A phenylalanine on a beta strand, its ring neighbored by leucine, methionine and isoleucine side chains, marked the binding site on proteasome assembly chaperone 3 from Nitrososphaerota. The binder was a 66-residue minibinder with three helices. Every structure here, and every gain, loss or tie, was estimated by computation rather than measured.

Target sequence: MSSSDHRTIAVETENRKFDVKILKYENAFFISISEGPSRLGGMIISIGSGPSPSSSEIIPTRQDSLFLKLISQKMASEIRGLCIVSLSVQHELGAGPSKVLIEKITEAIRS

Starting binder: NNLSPEEQEDAFLDEVKEMFKELKKQGMSKYLEKTIKSLKKLLKKATPDEAKVINKIISKIKKVLS

In the starting model, the binder's first helix lay across the target's Tyr25, Phe30, Leu40 and Met43. The second followed the target's strand from Ser54 to Ile59, and the third reached its Ser49 and Leu82. Each variant was compared with the reference, meaning the best design so far. All substitutions were in the binder.

With tryptophan in place of Met19, binding was expected to persist about unchanged. The first-helix methionine had rested against the target's Phe30, Leu40, Met43 and Ile84. The larger ring kept those partners and reached Ser32 and Ser86 too, so this hydrophobic patch apparently had room for bulk without rewarding it.

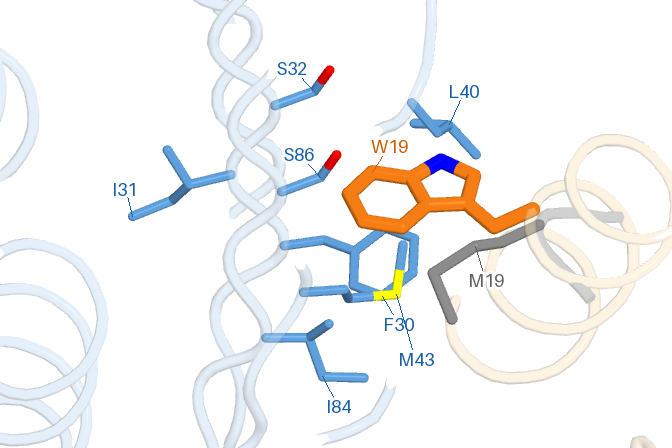
Tryptophan in place of Met19 near the target's Phe30, Leu40, Met43 and Ile84, with the old side chain gray, the new one orange and target residues blue. Each close-up shows one of several predicted models, with close polar atoms joined by dashes; the text goes by what most predictions agree on, which may be fewer bonds.

A variant with leucine in place of Thr35 was predicted to bind more loosely. From the second helix, threonine had both touched the target's Ile58 and hydrogen-bonded to its backbone. The variant could not be placed reliably, perhaps because leucine is bulkier and has no hydroxyl to offer a strand's backbone.

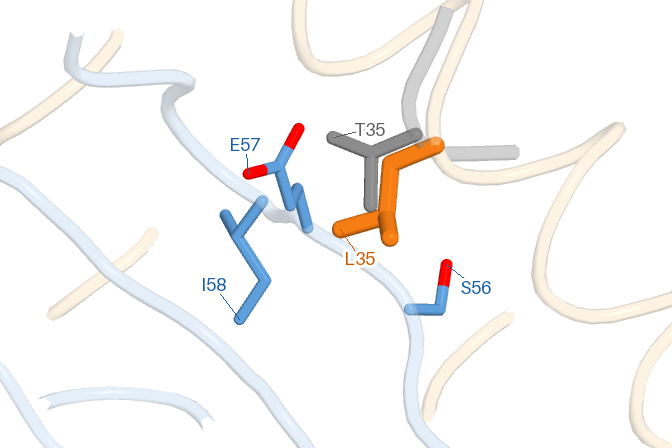
Leucine in place of Thr35, beside the target's Ser56, Glu57 and Ile58.

The modelled interface with isoleucine in place of Ala11 was likely about as good as the reference's. Alanine had only grazed the target's Tyr25, whereas isoleucine settled against it. Meanwhile the binder's Glu15 lost contact with the target's Phe30, which may have offset any benefit.

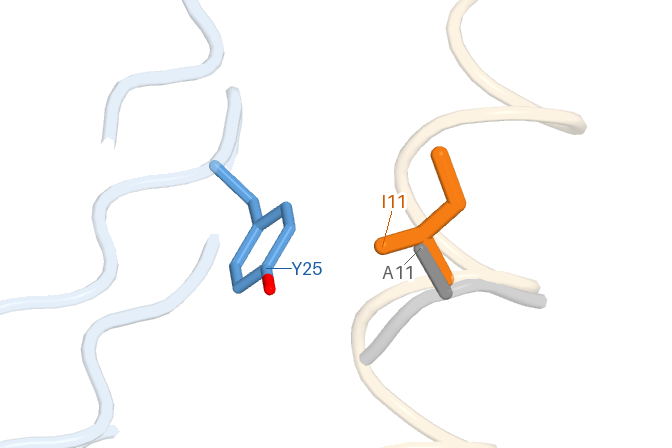
Isoleucine in place of Ala11, beside the target's Tyr25.

Arginine in place of Gln8 probably bound much like the reference, by the prediction. Glutamine had leaned on the target's loop residue Glu26 and hydrogen-bonded to its backbone. Arginine formed a salt bridge with that glutamate instead, seemingly an even exchange of polar interactions.

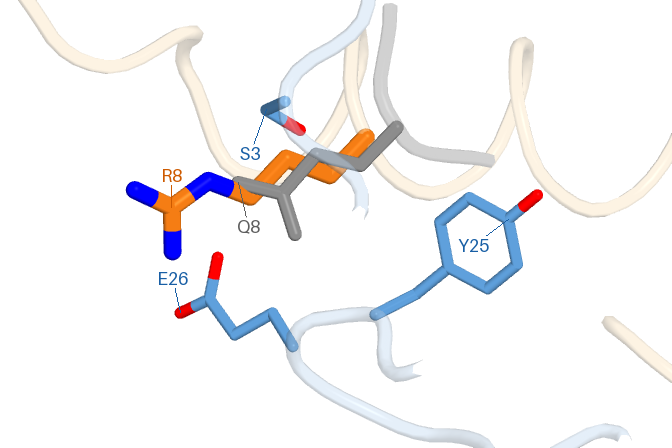
Arginine in place of Gln8, near the target's Tyr25 and Glu26.

For glutamine in place of Leu3, the model expected binding to hold. This position, in the binder's opening loop, had made no lasting contact, and glutamine merely brushed the target's Ser4.

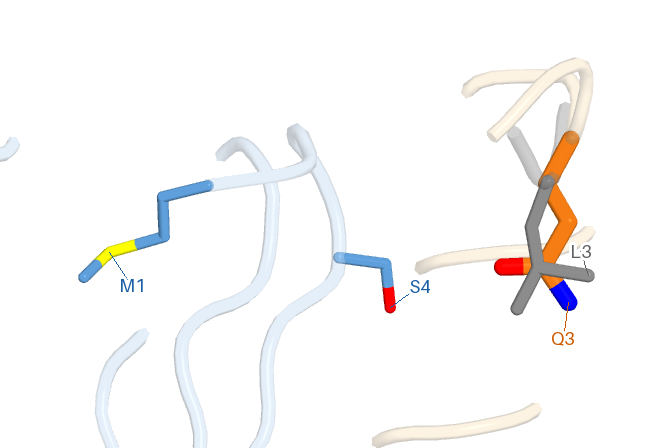
Glutamine in place of Leu3, near the target's Met1 and Ser4.

Lysine in place of Ile57 was predicted to leave a poorer binder. The third-helix isoleucine had only skimmed the target's Ile45 and Leu82, yet the variant had no dependable binding arrangement. A charge may have been unwelcome beside those nonpolar residues, or isoleucine may have helped hold the binder's helices together.

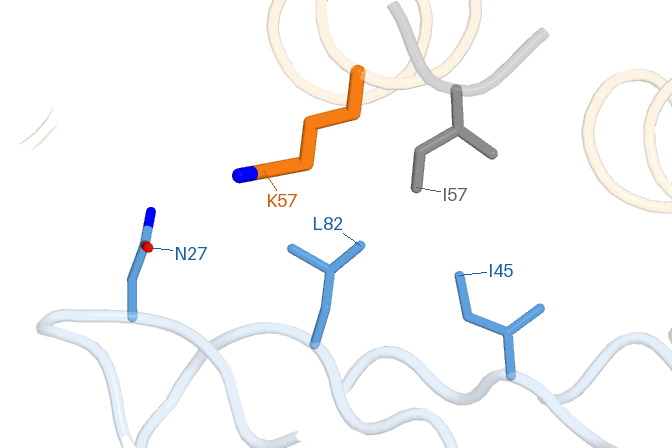
Lysine in place of Ile57, laid onto the earlier design's pose near the target's Asn27, Ile45 and Leu82.

With aspartate in place of Glu50, the hold on the target was expected to stay about level. From the third helix, glutamate had lain against the target's Ile47 and Leu82 and hydrogen-bonded to both the side chain and backbone of Ser49. The shorter aspartate retained only the side-chain bond, suggesting that the rest was dispensable.

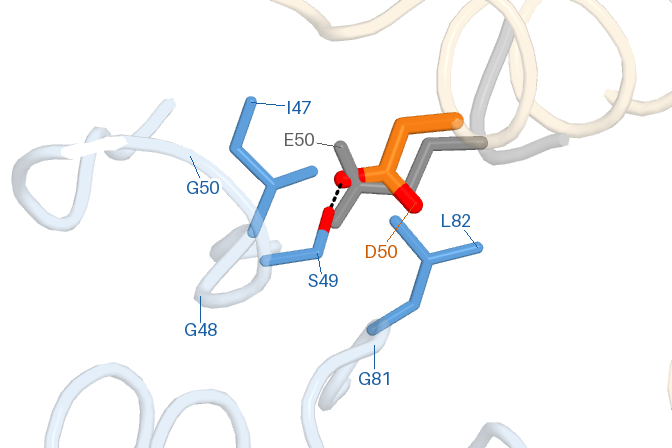
Aspartate in place of Glu50, near the target's Ile47, Ser49 and Leu82.

A variant with alanine in place of Leu42 was computed to bind less tightly. The second-helix leucine had nestled among the target's Ile47, Ser54, Ser55 and Ser56. No trustworthy placement emerged with alanine, whose methyl group was presumably too small to fill that space.

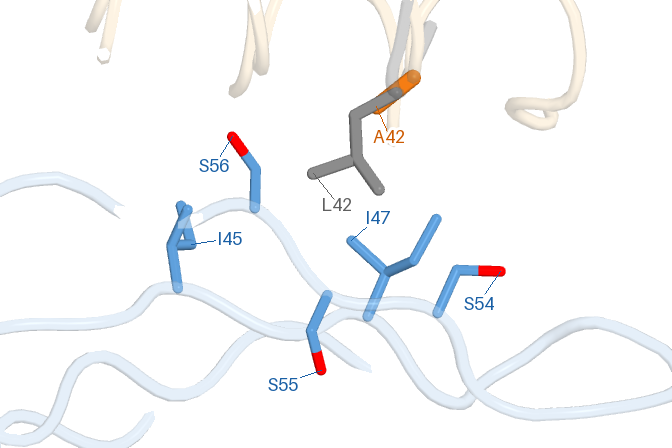
Alanine in place of Leu42, laid onto the earlier design's pose near the target's Ile45, Ile47 and Ser54 to Ser56.

The predicted fit with isoleucine in place of Val16 was roughly equal to that of the reference. The added carbon turned a glancing touch on the target's Ile84 into real packing, but the binder's Met19 lost that same partner. One side chain appeared simply to take over from another.

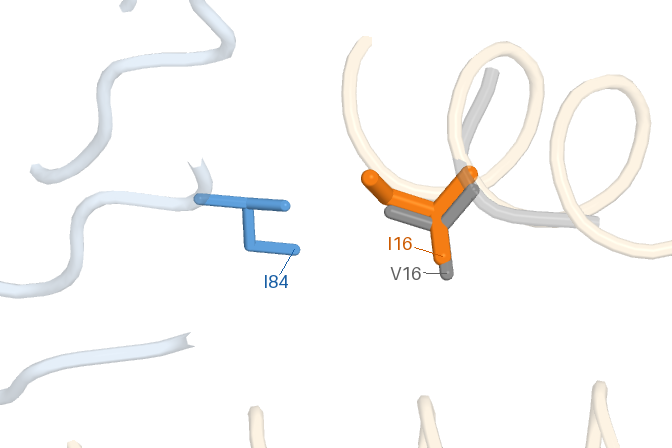
Isoleucine in place of Val16, beside the target's Ile84.

Relative to the reference, leucine in place of Glu50 probably bound about the same in the model. Leucine gave up the hydrogen bonds to the target's Ser49 but lay against Ile47, Gly81 and Leu82. Elsewhere, the binder's Phe12 gained packing, while its Gln8 and Thr35 lost their hydrogen bonds to the target's backbone. Position 50 thus seemed to accept either polar or nonpolar contact.

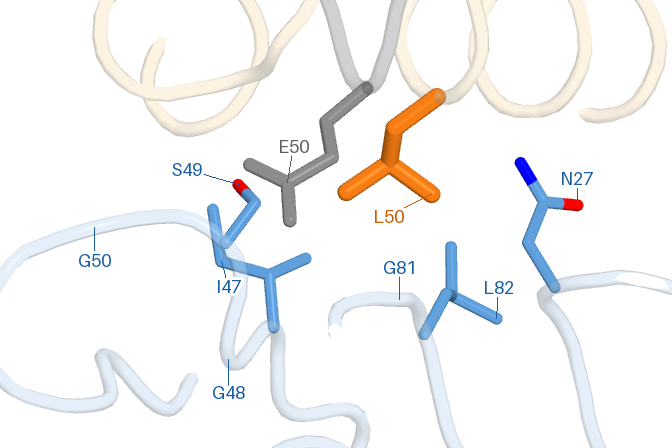
Leucine in place of Glu50, near the target's Ile47, Ser49, Gly81 and Leu82.

For leucine in place of Asn1, the model expected little change in binding. The terminal asparagine had scarcely reached the target's Ser4, and leucine found no regular partner. Hydrophobicity apparently added nothing so far from the main interface.

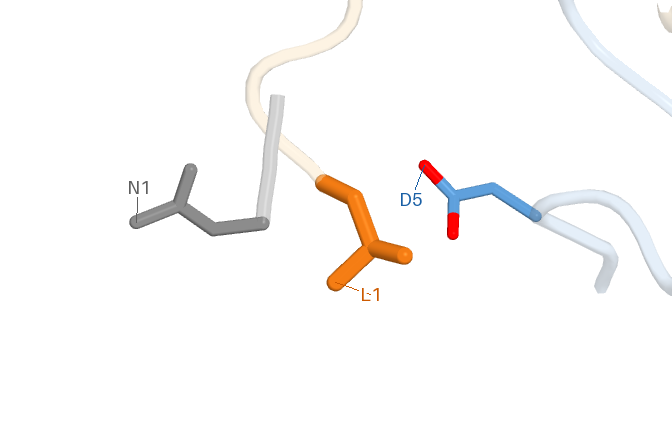
Leucine in place of Asn1, near the target's Asp5.

Arginine in place of Phe12 was predicted to weaken the binder. The first-helix ring had pressed against the target's Tyr25 and Ala28, and with arginine the model could not settle on a complex. A flexible, charged side chain was plausibly a poor match for this nonpolar surface.

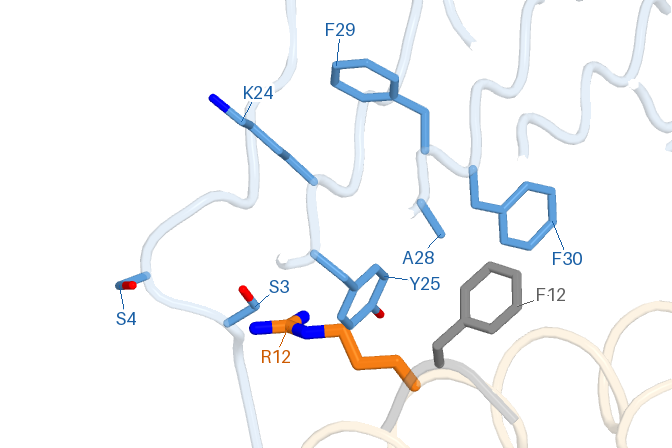
Arginine in place of Phe12, laid onto the earlier design's pose near the target's Tyr25, Ala28 and Phe30.

When tyrosine was put in place of Glu50, binding was expected to weaken. Glutamate had fitted beside the target's Ile47, Ser49 and Leu82, but the variant's position on the target was uncertain. Since aspartate and leucine had both been tolerated, the large, rigid ring was a likelier cause than the loss of charge. The starting design was still the reference.

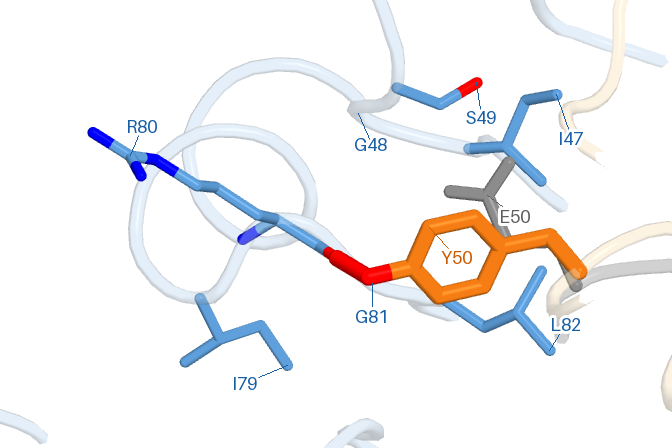
Tyrosine in place of Glu50, near the target's Ile47, Ser49, Gly81 and Leu82.

A variant with both alanine in place of Glu9 and leucine in place of Met19 was predicted to bind far more tightly, and became the reference. Glutamate had made no sustained contact, whereas alanine sat against the target's Phe30 and hydrogen-bonded through its backbone to Tyr25. Leucine kept methionine's contact with the target's Leu40, left Phe30, Met43 and Ile84, and met Ile59.

The binder had shifted on the target. Its Phe12 moved from the target's Tyr25 and Ala28 to Phe30, its Val16 reached Met43, and its Gln8 lost the hydrogen bond to the target's Glu26. A small, uncharged residue at position 9 may have let the helix approach more closely, but neither substitution was tested alone, so the gain belonged to the pair.

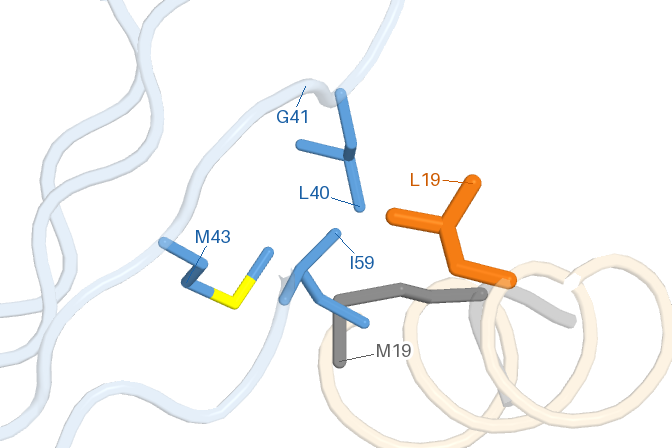
Leucine in place of Met19, with the old binder laid onto the new pose near the target's Leu40, Met43 and Ile59.

The modelled interface with valine in place of Tyr31 was likely worse than the new reference's, and the variant was dropped. The second-helix tyrosine had spanned the target's Ile58 and Pro60, while valine reached only Pro60. Neighboring contacts rearranged, with the binder's Phe20 gaining the target's Ile58 and its Leu39 losing it, but evidently did not make up for the ring.

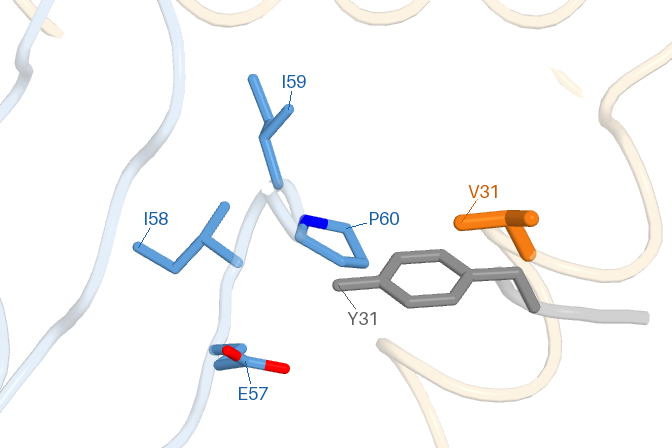
Valine in place of Tyr31, beside the target's Glu57 to Pro60.

Aspartate in place of Glu15 probably bound better, according to the prediction, and this variant became the reference. In the shifted arrangement, either acidic side chain only grazed the target's Leu40, so the contacts did not explain the gain.

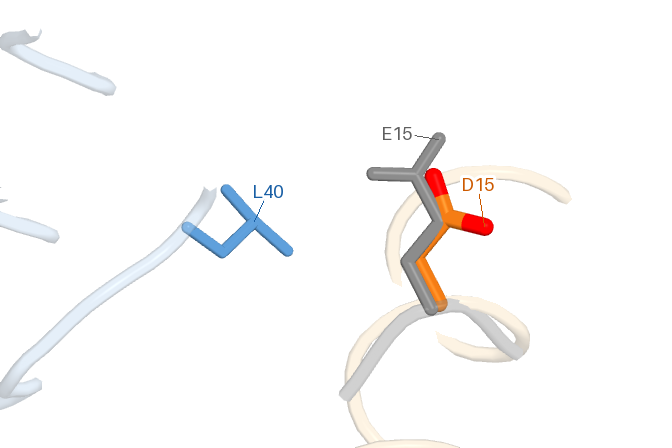
Aspartate in place of Glu15, near the target's Leu40.

For glutamate in place of Gln26, the model expected binding to rise, and this substitution was also carried forward. Neither side chain had a persistent partner on the target. An effect on the binder's overall charge or its own helix was possible, but the contacts gave no reason.

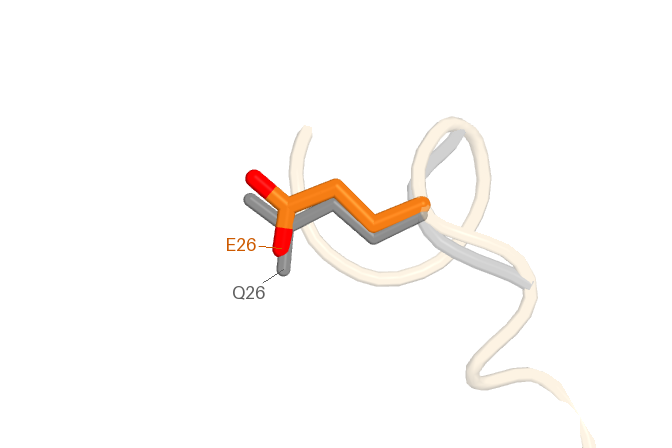
Glutamate in place of Gln26, with no target residue close enough to be drawn.

Together, alanine in place of Leu23 and tyrosine in place of Glu50 were predicted to leave a far poorer binder, and were not kept. The binder's Leu23 had rested on the target's Pro60, while Glu50 had touched Ile47, Gly81 and Leu82 and hydrogen-bonded to Ser49. The variant yielded no credible complex. Tyrosine had already been unfavorable by itself in the earlier arrangement, and the alanine's share could not be separated.

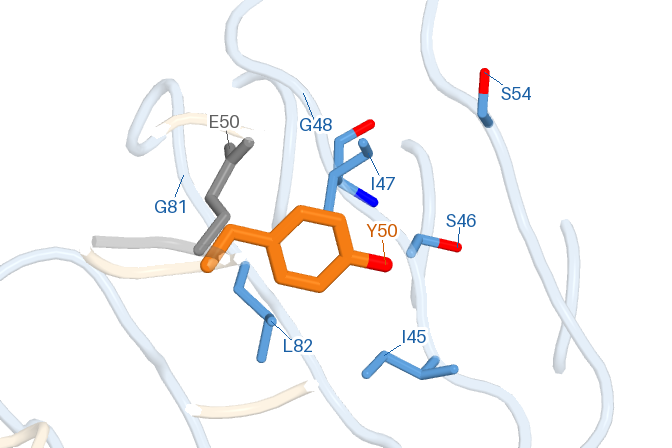
Tyrosine in place of Glu50, laid onto the earlier design's pose near the target's Ile47, Gly81 and Leu82.

The best design overall therefore carried Ala9, Asp15, Leu19 and Glu26. It was predicted to bind far better than the start, with a confidently modelled interface, although its Asp49 lay close to the like-charged Glu26 of the target.

Final binder: NNLSPEEQADAFLDDVKELFKELKKEGMSKYLEKTIKSLKKLLKKATPDEAKVINKIISKIKKVLS

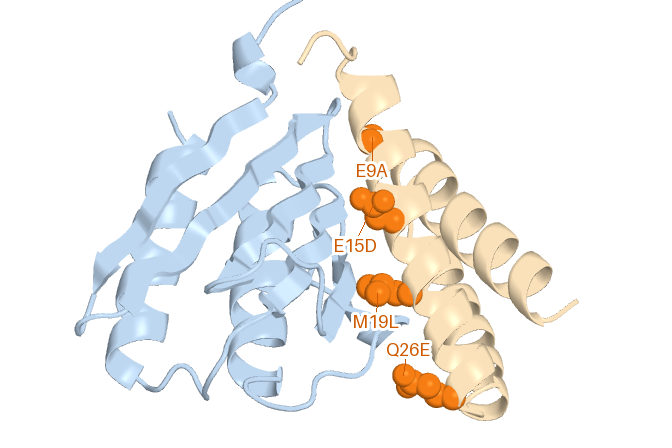
The whole final complex, with the target pale blue, the binder pale orange and the side chains that differ from the start as orange spheres.

Against this target, the predictions favored a largely hydrophobic face bordered by hydrogen bonds. On the binder's first helix, that meant alanine at position 9 paired with leucine at 19, and a phenylalanine at 12 that covered the target's Phe30, Leu40 and Ile84. The binder's Val16, Phe20 and Leu23 extended this face over the target's Met43, Ile58, Ile59 and Pro60. Acidic Asp15 and Glu26 were also preferred on that helix, for unclear reasons.

On the second helix, the predictions favored an aromatic ring at 31 against the target's Ile58 and Pro60, a small threonine at 35, and a full-sized leucine at 42 beside the target's Ile45 and Ile47. In the final model, the binder's Tyr31, Ser38 and Lys45 hydrogen-bonded to the target's Glu57, Ser56 and Ser54, respectively. On the third helix, position 50 accepted a modestly sized acidic or aliphatic residue, and isoleucine was preferred to lysine at 57.

Extra bulk at 11, 16 or 19 and changes near the binder's N-terminus brought no predicted benefit in the starting arrangement. The substitutions to avoid were those that put a positive charge at 12 or 57, shortened the side chain at 31 or 42, or introduced leucine at 35 or tyrosine at 50.